Substitutions in a minibinder against Down syndrome critical region protein 3

Our target is Down syndrome critical region protein 3 from Rotaria: MRKLLESTHKIDVPKFKISGNLDSLCCSITKPFSGELIVEESELPIKSIEVQLLRVETCGCAEGFSRDSTEIQNIQIGDGNVVRKIAIPILMLFPRTFTCPTLLTVNFKIEFELSIVLVFEDDRMVSENFPIKLTRY

We start from this minibinder: DYKYGFNLRVDDDGYLIRLRRVLDSDGNLVSAEYYINGVRIPVPIVKIENTIYAYDPDDEEWFILPRLPN

Backbone model:
């Protein structure tokens, strides 16, 4: 298994370990999205941890599918030499005028992702995206 | 109530490792996914008491998956 993956390029970021929890992946837009994470280890200081809500639009056409991603909201949960081994809360409030839930049809999809972004002191970045389902109620 | 846990790391070889798992309210493992550089690795995963183990077919060994924060 790993021998087949050796043909892939290694990621160019510092060594690190993160653990976390999300309270739900199916969320009402009327309630906060919540969770937590812990920086267990990091080779370089982490200067920023950000949480982004992304809207992903997929449109099918005669020539295939296109995918477009739009940042709806960005919050910072860690700033400057992020502390290790202590839980950092994730709490995101959705905009009150936000009314566009997850939509799945044959030719058009509106989906949402939560992106957790780590920015290291030397400006290298890594992100982890979680598909989430948003509902009105 | 489910608990949606994740672990993210870069190992000594420079590979990005992801673990995602879902536990039910009793702590039973509902599902787990293990990824190396974005490729899902279909390895056996079992929970014994409060510890979750995955089998690495390259090393032919079981290893303990990281604990989730509460």
């Amino acid at each position: 298994m790993r021998k087949l993956l050796e043909s892939t390029h290694k990621i160019d970021v510092p060594k690190f370990k993160i653990s976390g929890n999300l309270d739900s992946l199916c969320c009402s837009i009327t309630k906060p999205f919540s969770g937590e994470l812990i920086v267990e280890e990091s080779e370089l200081p982490i200067k920023s941890i950000e949480v982004q809500l992304l809207r992903v639009e997929t449109c099918g056409c005669a020539e295939g599918f296109s995918r477009d991603s739009t940042e709806i909201q960005n919050i910072q949960i860690g700033d400057g030499n992020v502390v290790r081994k202590i839980a950092i809360p994730i709490l995101m409030l959705f905009p009150r005028t936000f009314t566009c839930p997850t939509l799945l049809t044959v030719n058009f999809k509106i989906e949402f992702e939560l992106s957790i972004v780590l920015v290291f002191e030397d400006d290298r970045m890594v992100s982890e995206n979680f598909p989430i389902k948003l509902t009105r109620y | 109530d489910y608990k949606y846990g994740f672990n993210l790391r870069v190992d000594d070889d420079g590979y990005l490792i992801r673990l995602r798992r879902v536990l039910d309210s009793d702590g039973n493992l509902v599902s787990a996914e293990y990824y190396i550089n974005g490729v899902r690795i279909p390895v056996p995963i079992v929970k014994i008491e409060n510890t979750i183990y995955a089998y690495d077919p390259d090393d032919e060994e079981w290893f303990i998956l990281p604990r989730l924060p509460n």

Every structure here, and every gain, loss or tie, is a computational estimate rather than a measurement.

The first mutant changes the binder's Leu8 to Glu, Ile36 to Gln and Leu68 to His. With these substitutions, it is predicted to bind far less tightly than the starting design, our incumbent. Leu8 normally rests against target Phe16 and Glu128, and Ile36 against target Leu5. The mutant cannot be placed reliably, but a negative charge between a greasy ring and another glutamate is a plausible problem.

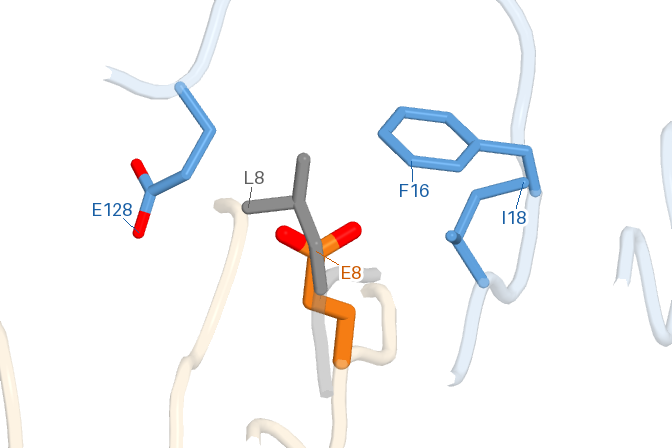
Leu8 to Glu, overlaid on the earlier pose, with the old side chain gray, the new one orange, and target Phe16, Ile18 and Glu128 blue. Only one of the repeated predictions is pictured each time, with dashes for its possible hydrogen bonds; the text counts only contacts that most of the models share.

Given Pro42 to Ala and Pro69 to Leu, both in loops, the mutant is expected to fall short of the incumbent. Position 42 makes no lasting contact. Leu69 keeps target Ser19 and Gly20 but trades Asn21 for Glu36, Leu37 and Ile38. Perhaps proline's rigidity is worth more than that reach.

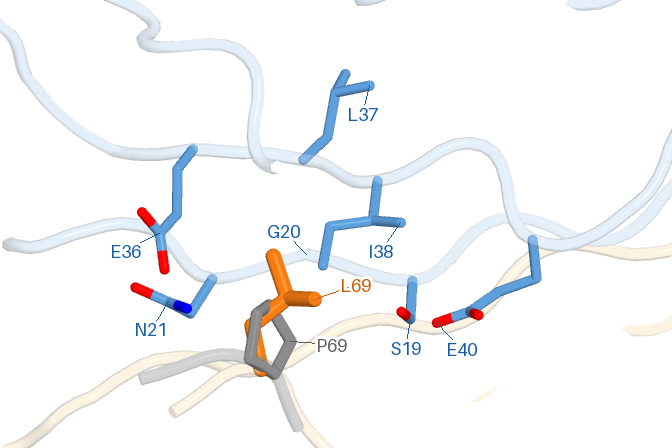
Pro69 to Leu, beside target Ser19 through Asn21 and Glu36 through Ile38.

Following Arg9 to Trp and Ile64 to Glu, predicted affinity increases. Position 9, on the binder's first strand, lies against target Lys17 before and after, and an aromatic ring may suit that lysine better than another positive charge. Position 64 stays off the interface, though we cannot separate the two effects. Binder Tyr2 also gains a backbone hydrogen bond with target Leu25. We carry both substitutions forward.

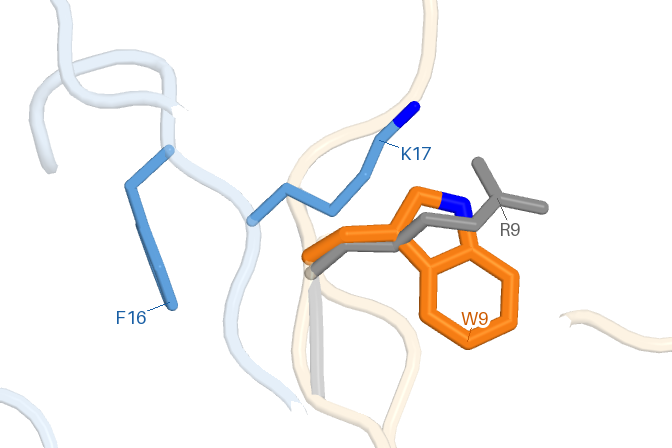
Arg9 to Trp, beside target Phe16 and Lys17.

With Phe6 to Ile, Tyr15 to Phe and Asp59 to Glu, the modelled binder appears to hold less tightly. Phe6, on the first strand, covers a broad target patch including Leu22, Leu37, Ile116 and Phe130. Isoleucine keeps the backbone bond to target Gly20 but packs against only Phe130, a likely cost. Phe15 stays on target Lys10, and position 59 loses a faint touch.

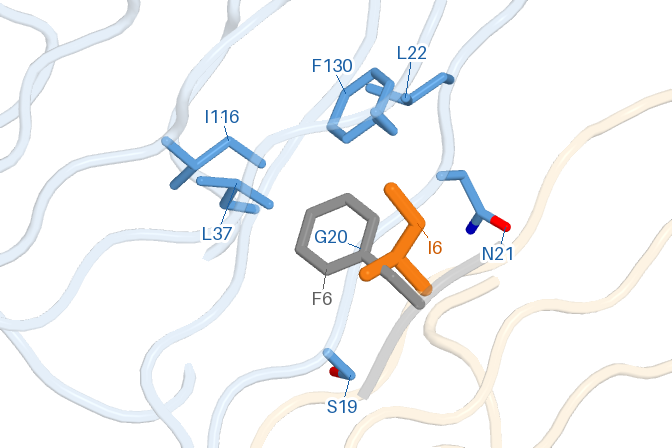
Phe6 to Ile, among target Leu22, Leu37, Ile116 and Phe130.

Given Gly14 to Ala and Asp58 to Ser, we expect binding to fall far short of the incumbent's. Ala14 actually makes a backbone bond to target Ile11. But Asp58, in a loop, hydrogen bonds to the backbone of target Lys3 and Leu4, whereas serine merely grazes Met1. An acid may be valuable at the start of this target helix, although losing glycine's flexibility could also matter.

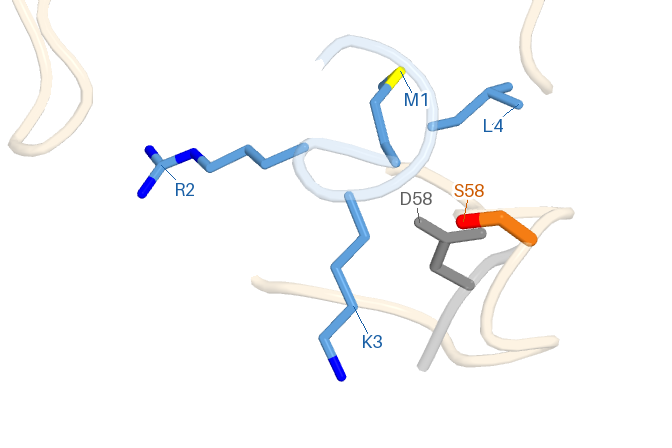
Asp58 to Ser, beside target Met1 through Leu4.

Following Phe6 to His and Arg20 to Lys, computed affinity drops sharply. The smaller, more polar histidine keeps its backbone bond but packs against only target Leu22 and Phe130. Arg20, on the second strand, forms a salt bridge with target Glu128, bonds to the Asn129 backbone and leans on Phe130; lysine does none of this. Either loss could contribute.

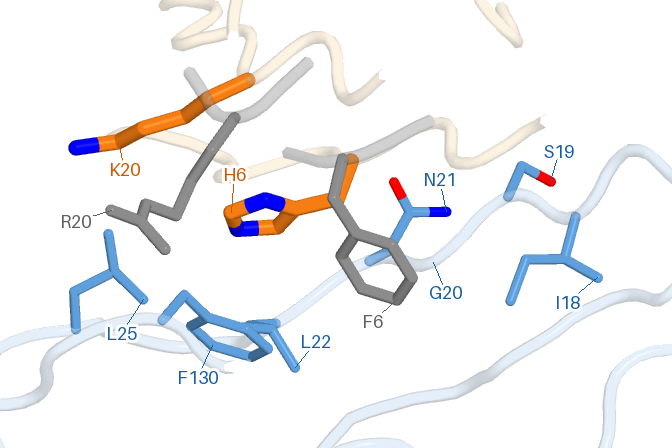
Phe6 to His and Arg20 to Lys, near target Leu22, Leu25 and Phe130.

With Asp12 to Asn and Ile36 to Ala, the binder is predicted to hold about as tightly, so the incumbent stays. Loop position 12 only brushes target Lys15 either way. Alanine gives up target Met1 but still reaches Leu5, suggesting that position 36 needs little bulk.

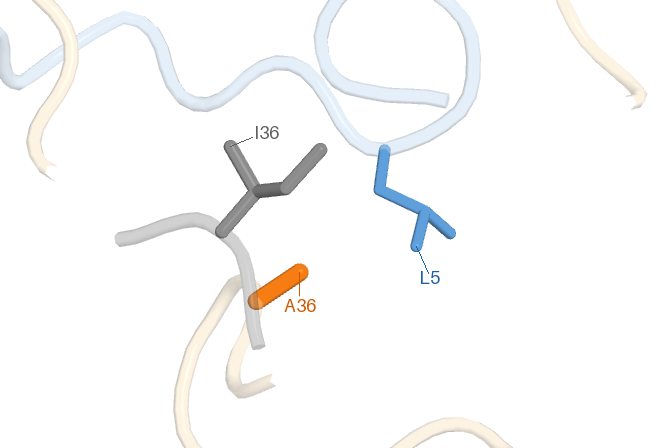
Ile36 to Ala beside target Leu5, with the old binder overlaid on the new pose.

Given Lys3 to Arg, Asn7 to His and Pro66 to Ala, the mutant is expected to surpass the incumbent. His7, on the first strand, settles against target Ser19, which asparagine hardly reaches. Position 3 loses its contact with target Asp23, and position 66 has no stable partner. Elsewhere, binder Leu8 gains target Val126, and binder Arg21 bonds to target Asn21. No single substitution can claim the credit, and all three go forward.

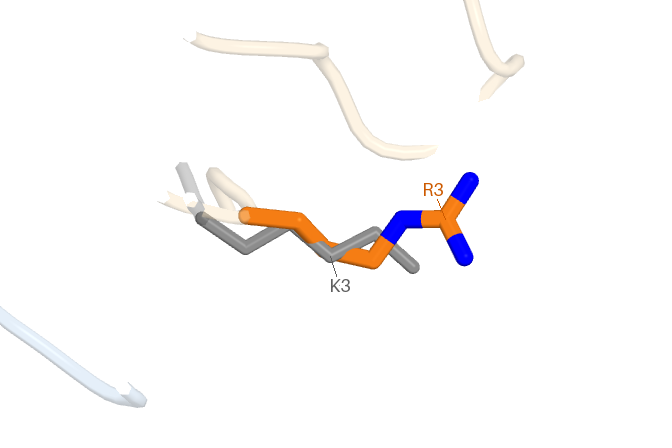
Lys3 to Arg, with the old binder overlaid on the new pose and no target residue close enough to draw.

Following Asp11 to Pro and Asp58 to Leu, predicted affinity decreases. In this incumbent, Asp58 bonds to the backbone of target Met1 and rests on Lys3. Leucine's side chain cannot hydrogen bond and only skims the helix. Position 11 still grazes target Lys15, though proline might distort the binder's strand.

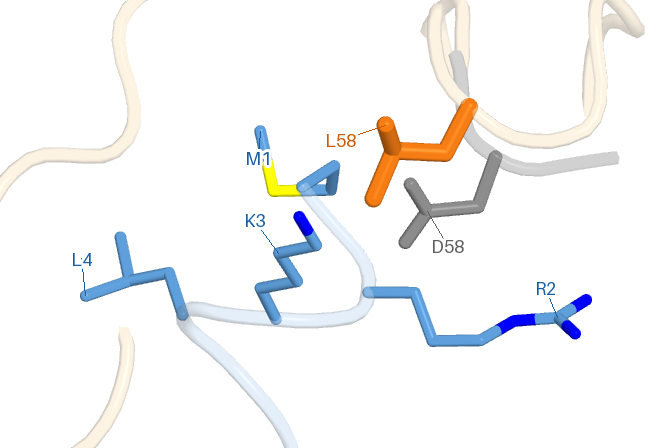
Asp58 to Leu, beside target Met1 through Leu4.

With Tyr4 to Leu, Asp11 to Gln and Arg20 to Tyr, modelled binding appears weaker. Tyr4, on the first strand, spans target Leu22, Ser24 and Leu25, while leucine keeps only Leu22. Tyr20 packs against target Phe130 and Pro131 and bonds to the latter's backbone, which may not repay the lost salt bridge to Glu128. Gln11 makes no lasting contact.

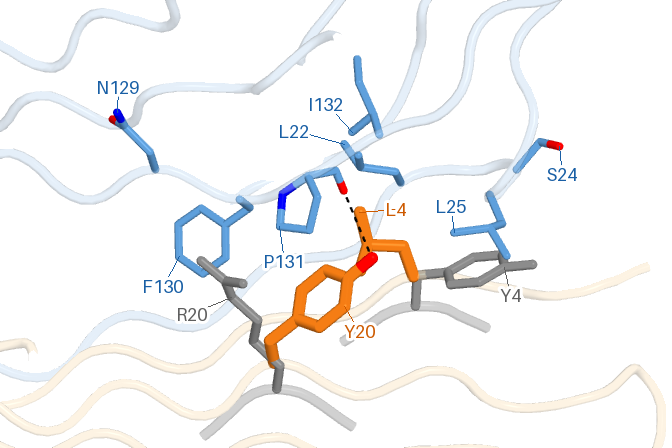
Tyr4 to Leu and Arg20 to Tyr, near target Leu22, Leu25, Phe130 and Pro131.

Given His7 to Tyr, Leu8 to Phe and Ile45 to Val, the mutant is expected to trail the incumbent. Tyr7 keeps target Ser19, and position 45 stays off the interface. Phe8 retains target Phe16 and Ile18 and exchanges Val126 for Leu118 and Glu128. The ring may be too bulky, but the contacts do not clearly explain the loss.

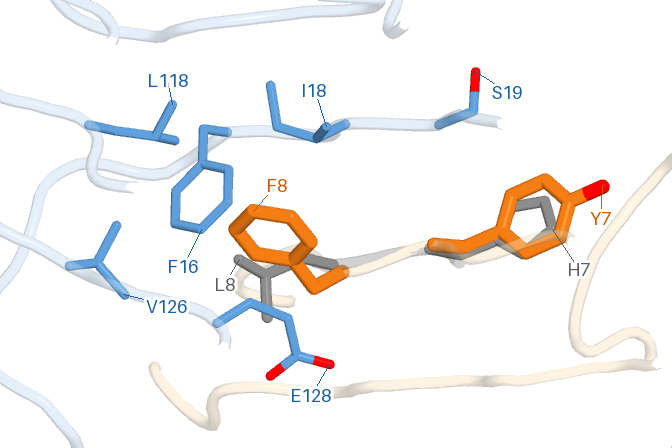
Leu8 to Phe and His7 to Tyr, near target Phe16, Ile18, Ser19 and Val126.

Following Tyr4 to Gln and His7 to Leu, computed affinity falls. Leu7 still meets target Ser19. Gln4 adds a hydrogen bond to the backbone of target Leu25 but stops packing against Leu22 and Ser24, and binder Phe6 loses target Asn21, Leu22 and Leu37. The tyrosine ring may help seat its aromatic neighbour.

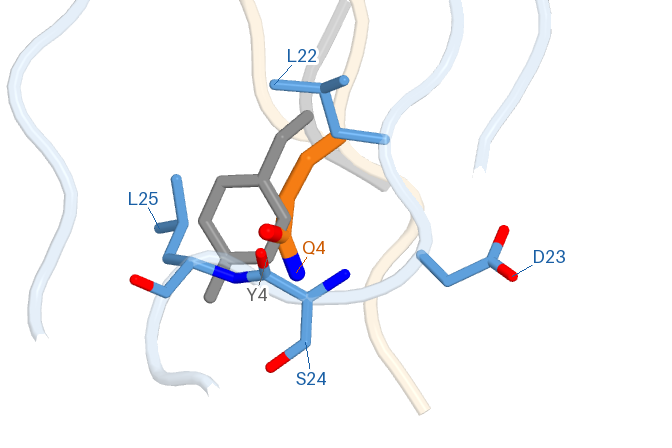
Tyr4 to Gln, beside target Leu22 through Leu25.

With Gly5 to Pro, His7 to Phe and Arg20 to Lys, predicted binding is about as tight, and we keep the incumbent. Pro5 remains at the fringe of target Gly20 and Asn21, and Phe7 keeps target Ser19. Lys20 again loses arginine's contacts, so either they are dispensable or the other changes compensate. That hints that Phe6 to His is the costlier half of the earlier pair.

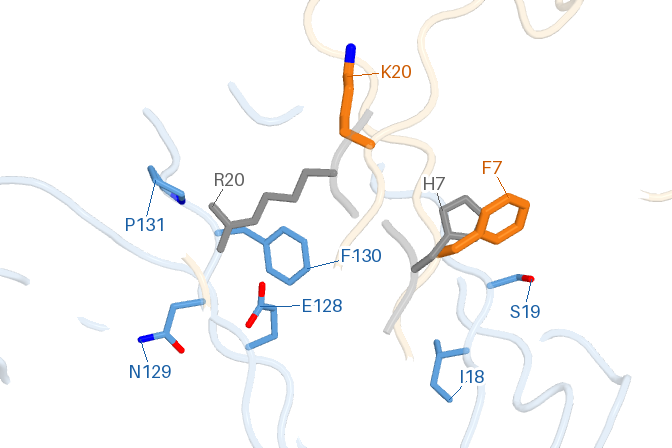
Arg20 to Lys and His7 to Phe, near target Ser19, Glu128, Asn129 and Phe130.

Given Tyr4 to Asn, Phe6 to Leu and Tyr15 to Trp, we expect binding far below the incumbent's. Positions 4 and 6 keep their backbone bonds, but their packing shrinks to target Leu22 and Phe130, respectively. Trp15 moves from target His9 and Lys10 to Arg2 and Thr8. Strand pairing seems unable to make up for lost aromatic packing.

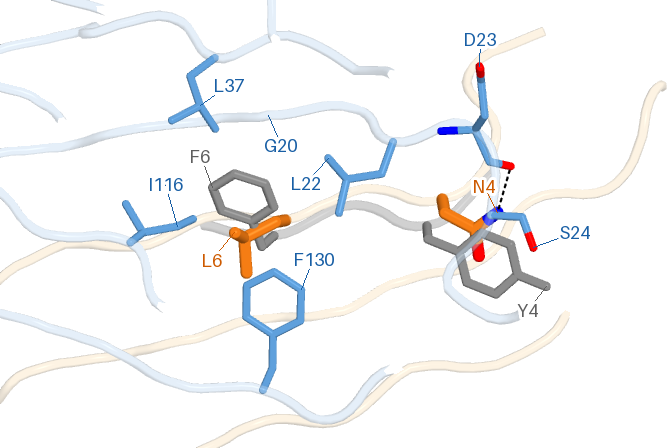
Phe6 to Leu and Tyr4 to Asn, near target Leu22, Leu37, Ile116 and Phe130.

Following Phe6 to Met, Leu8 to Ile and Asp12 to Tyr, predicted affinity decreases greatly. Methionine reaches part of the phenylalanine's patch but misses target Ser19, Asn21 and Leu37. Ile8 trades target Val126 for Glu128, and position 12 still only brushes target Lys15. Both strand substitutions remain hydrophobic, so shape probably matters too.

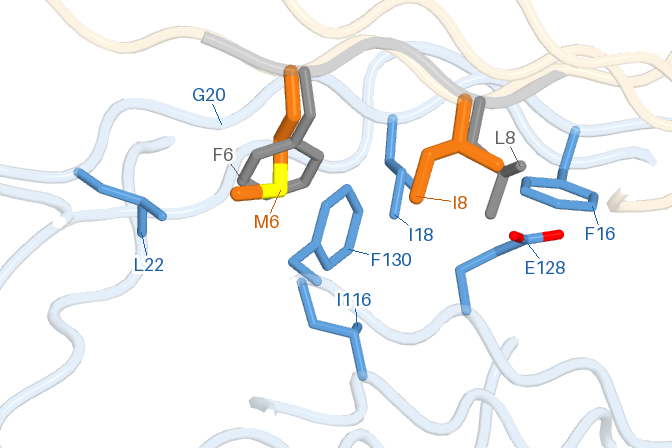
Phe6 to Met and Leu8 to Ile, near target Phe16, Ile18, Leu22 and Phe130.

With Gly5 to Arg, Tyr55 to Asn and Asp58 to Glu, the binder is predicted to hold less tightly. Arg5 gains a hydrogen bond to the backbone of target Gly20. However, Asn55 loses a light touch on target Met1, and Glu58 lets go of target Met1 and Lys3. Its charge is unchanged, so aspartate's shorter reach may be what fits.

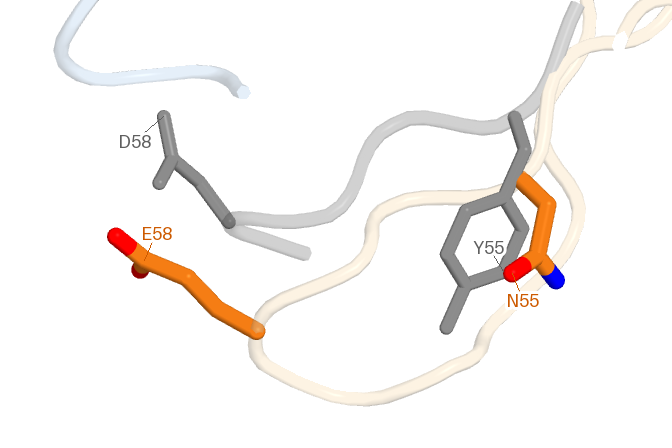
Asp58 to Glu and Tyr55 to Asn, with the old binder overlaid on the new pose and no target residue close enough to draw.

The best design, then, carries Lys3 to Arg, Asn7 to His, Arg9 to Trp, Ile64 to Glu and Pro66 to Ala, and is predicted to bind far better than the start: DYRYGFHLWVDDDGYLIRLRRVLDSDGNLVSAEYYINGVRIPVPIVKIENTIYAYDPDDEEWFELARLPN

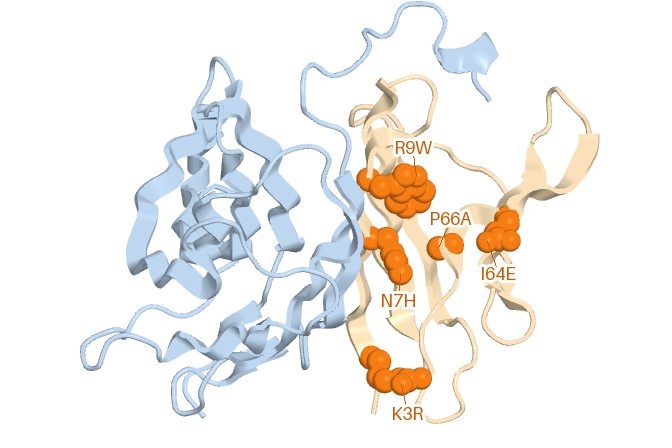
The final complex, with the target pale blue, the binder pale orange and the substituted side chains as orange spheres.

So what does this target want? The predictions favor a binder strand whose positions 4, 6, 8 and 10 pair with the backbone of target Leu22, Gly20, Ile18 and Phe16. On that strand they favor aromatic Tyr4 and Phe6 over the hydrophobic patch, and Leu8 against target Phe16, Ile18 and Val126, with His7 and Trp9 accompanying the gains. They also favor a short acid, Asp58, at the start of the target's helix. Binder Arg18 and Arg20 pair with target Glu128, though Arg20 can be replaced in at least one setting.

The predictions argue against non-aromatic residues at binder position 4, smaller or non-aromatic ones at 6, charge or altered shape at 8, and even conservative replacements for Asp58. Because every mutant combines substitutions, each of these preferences remains an inference.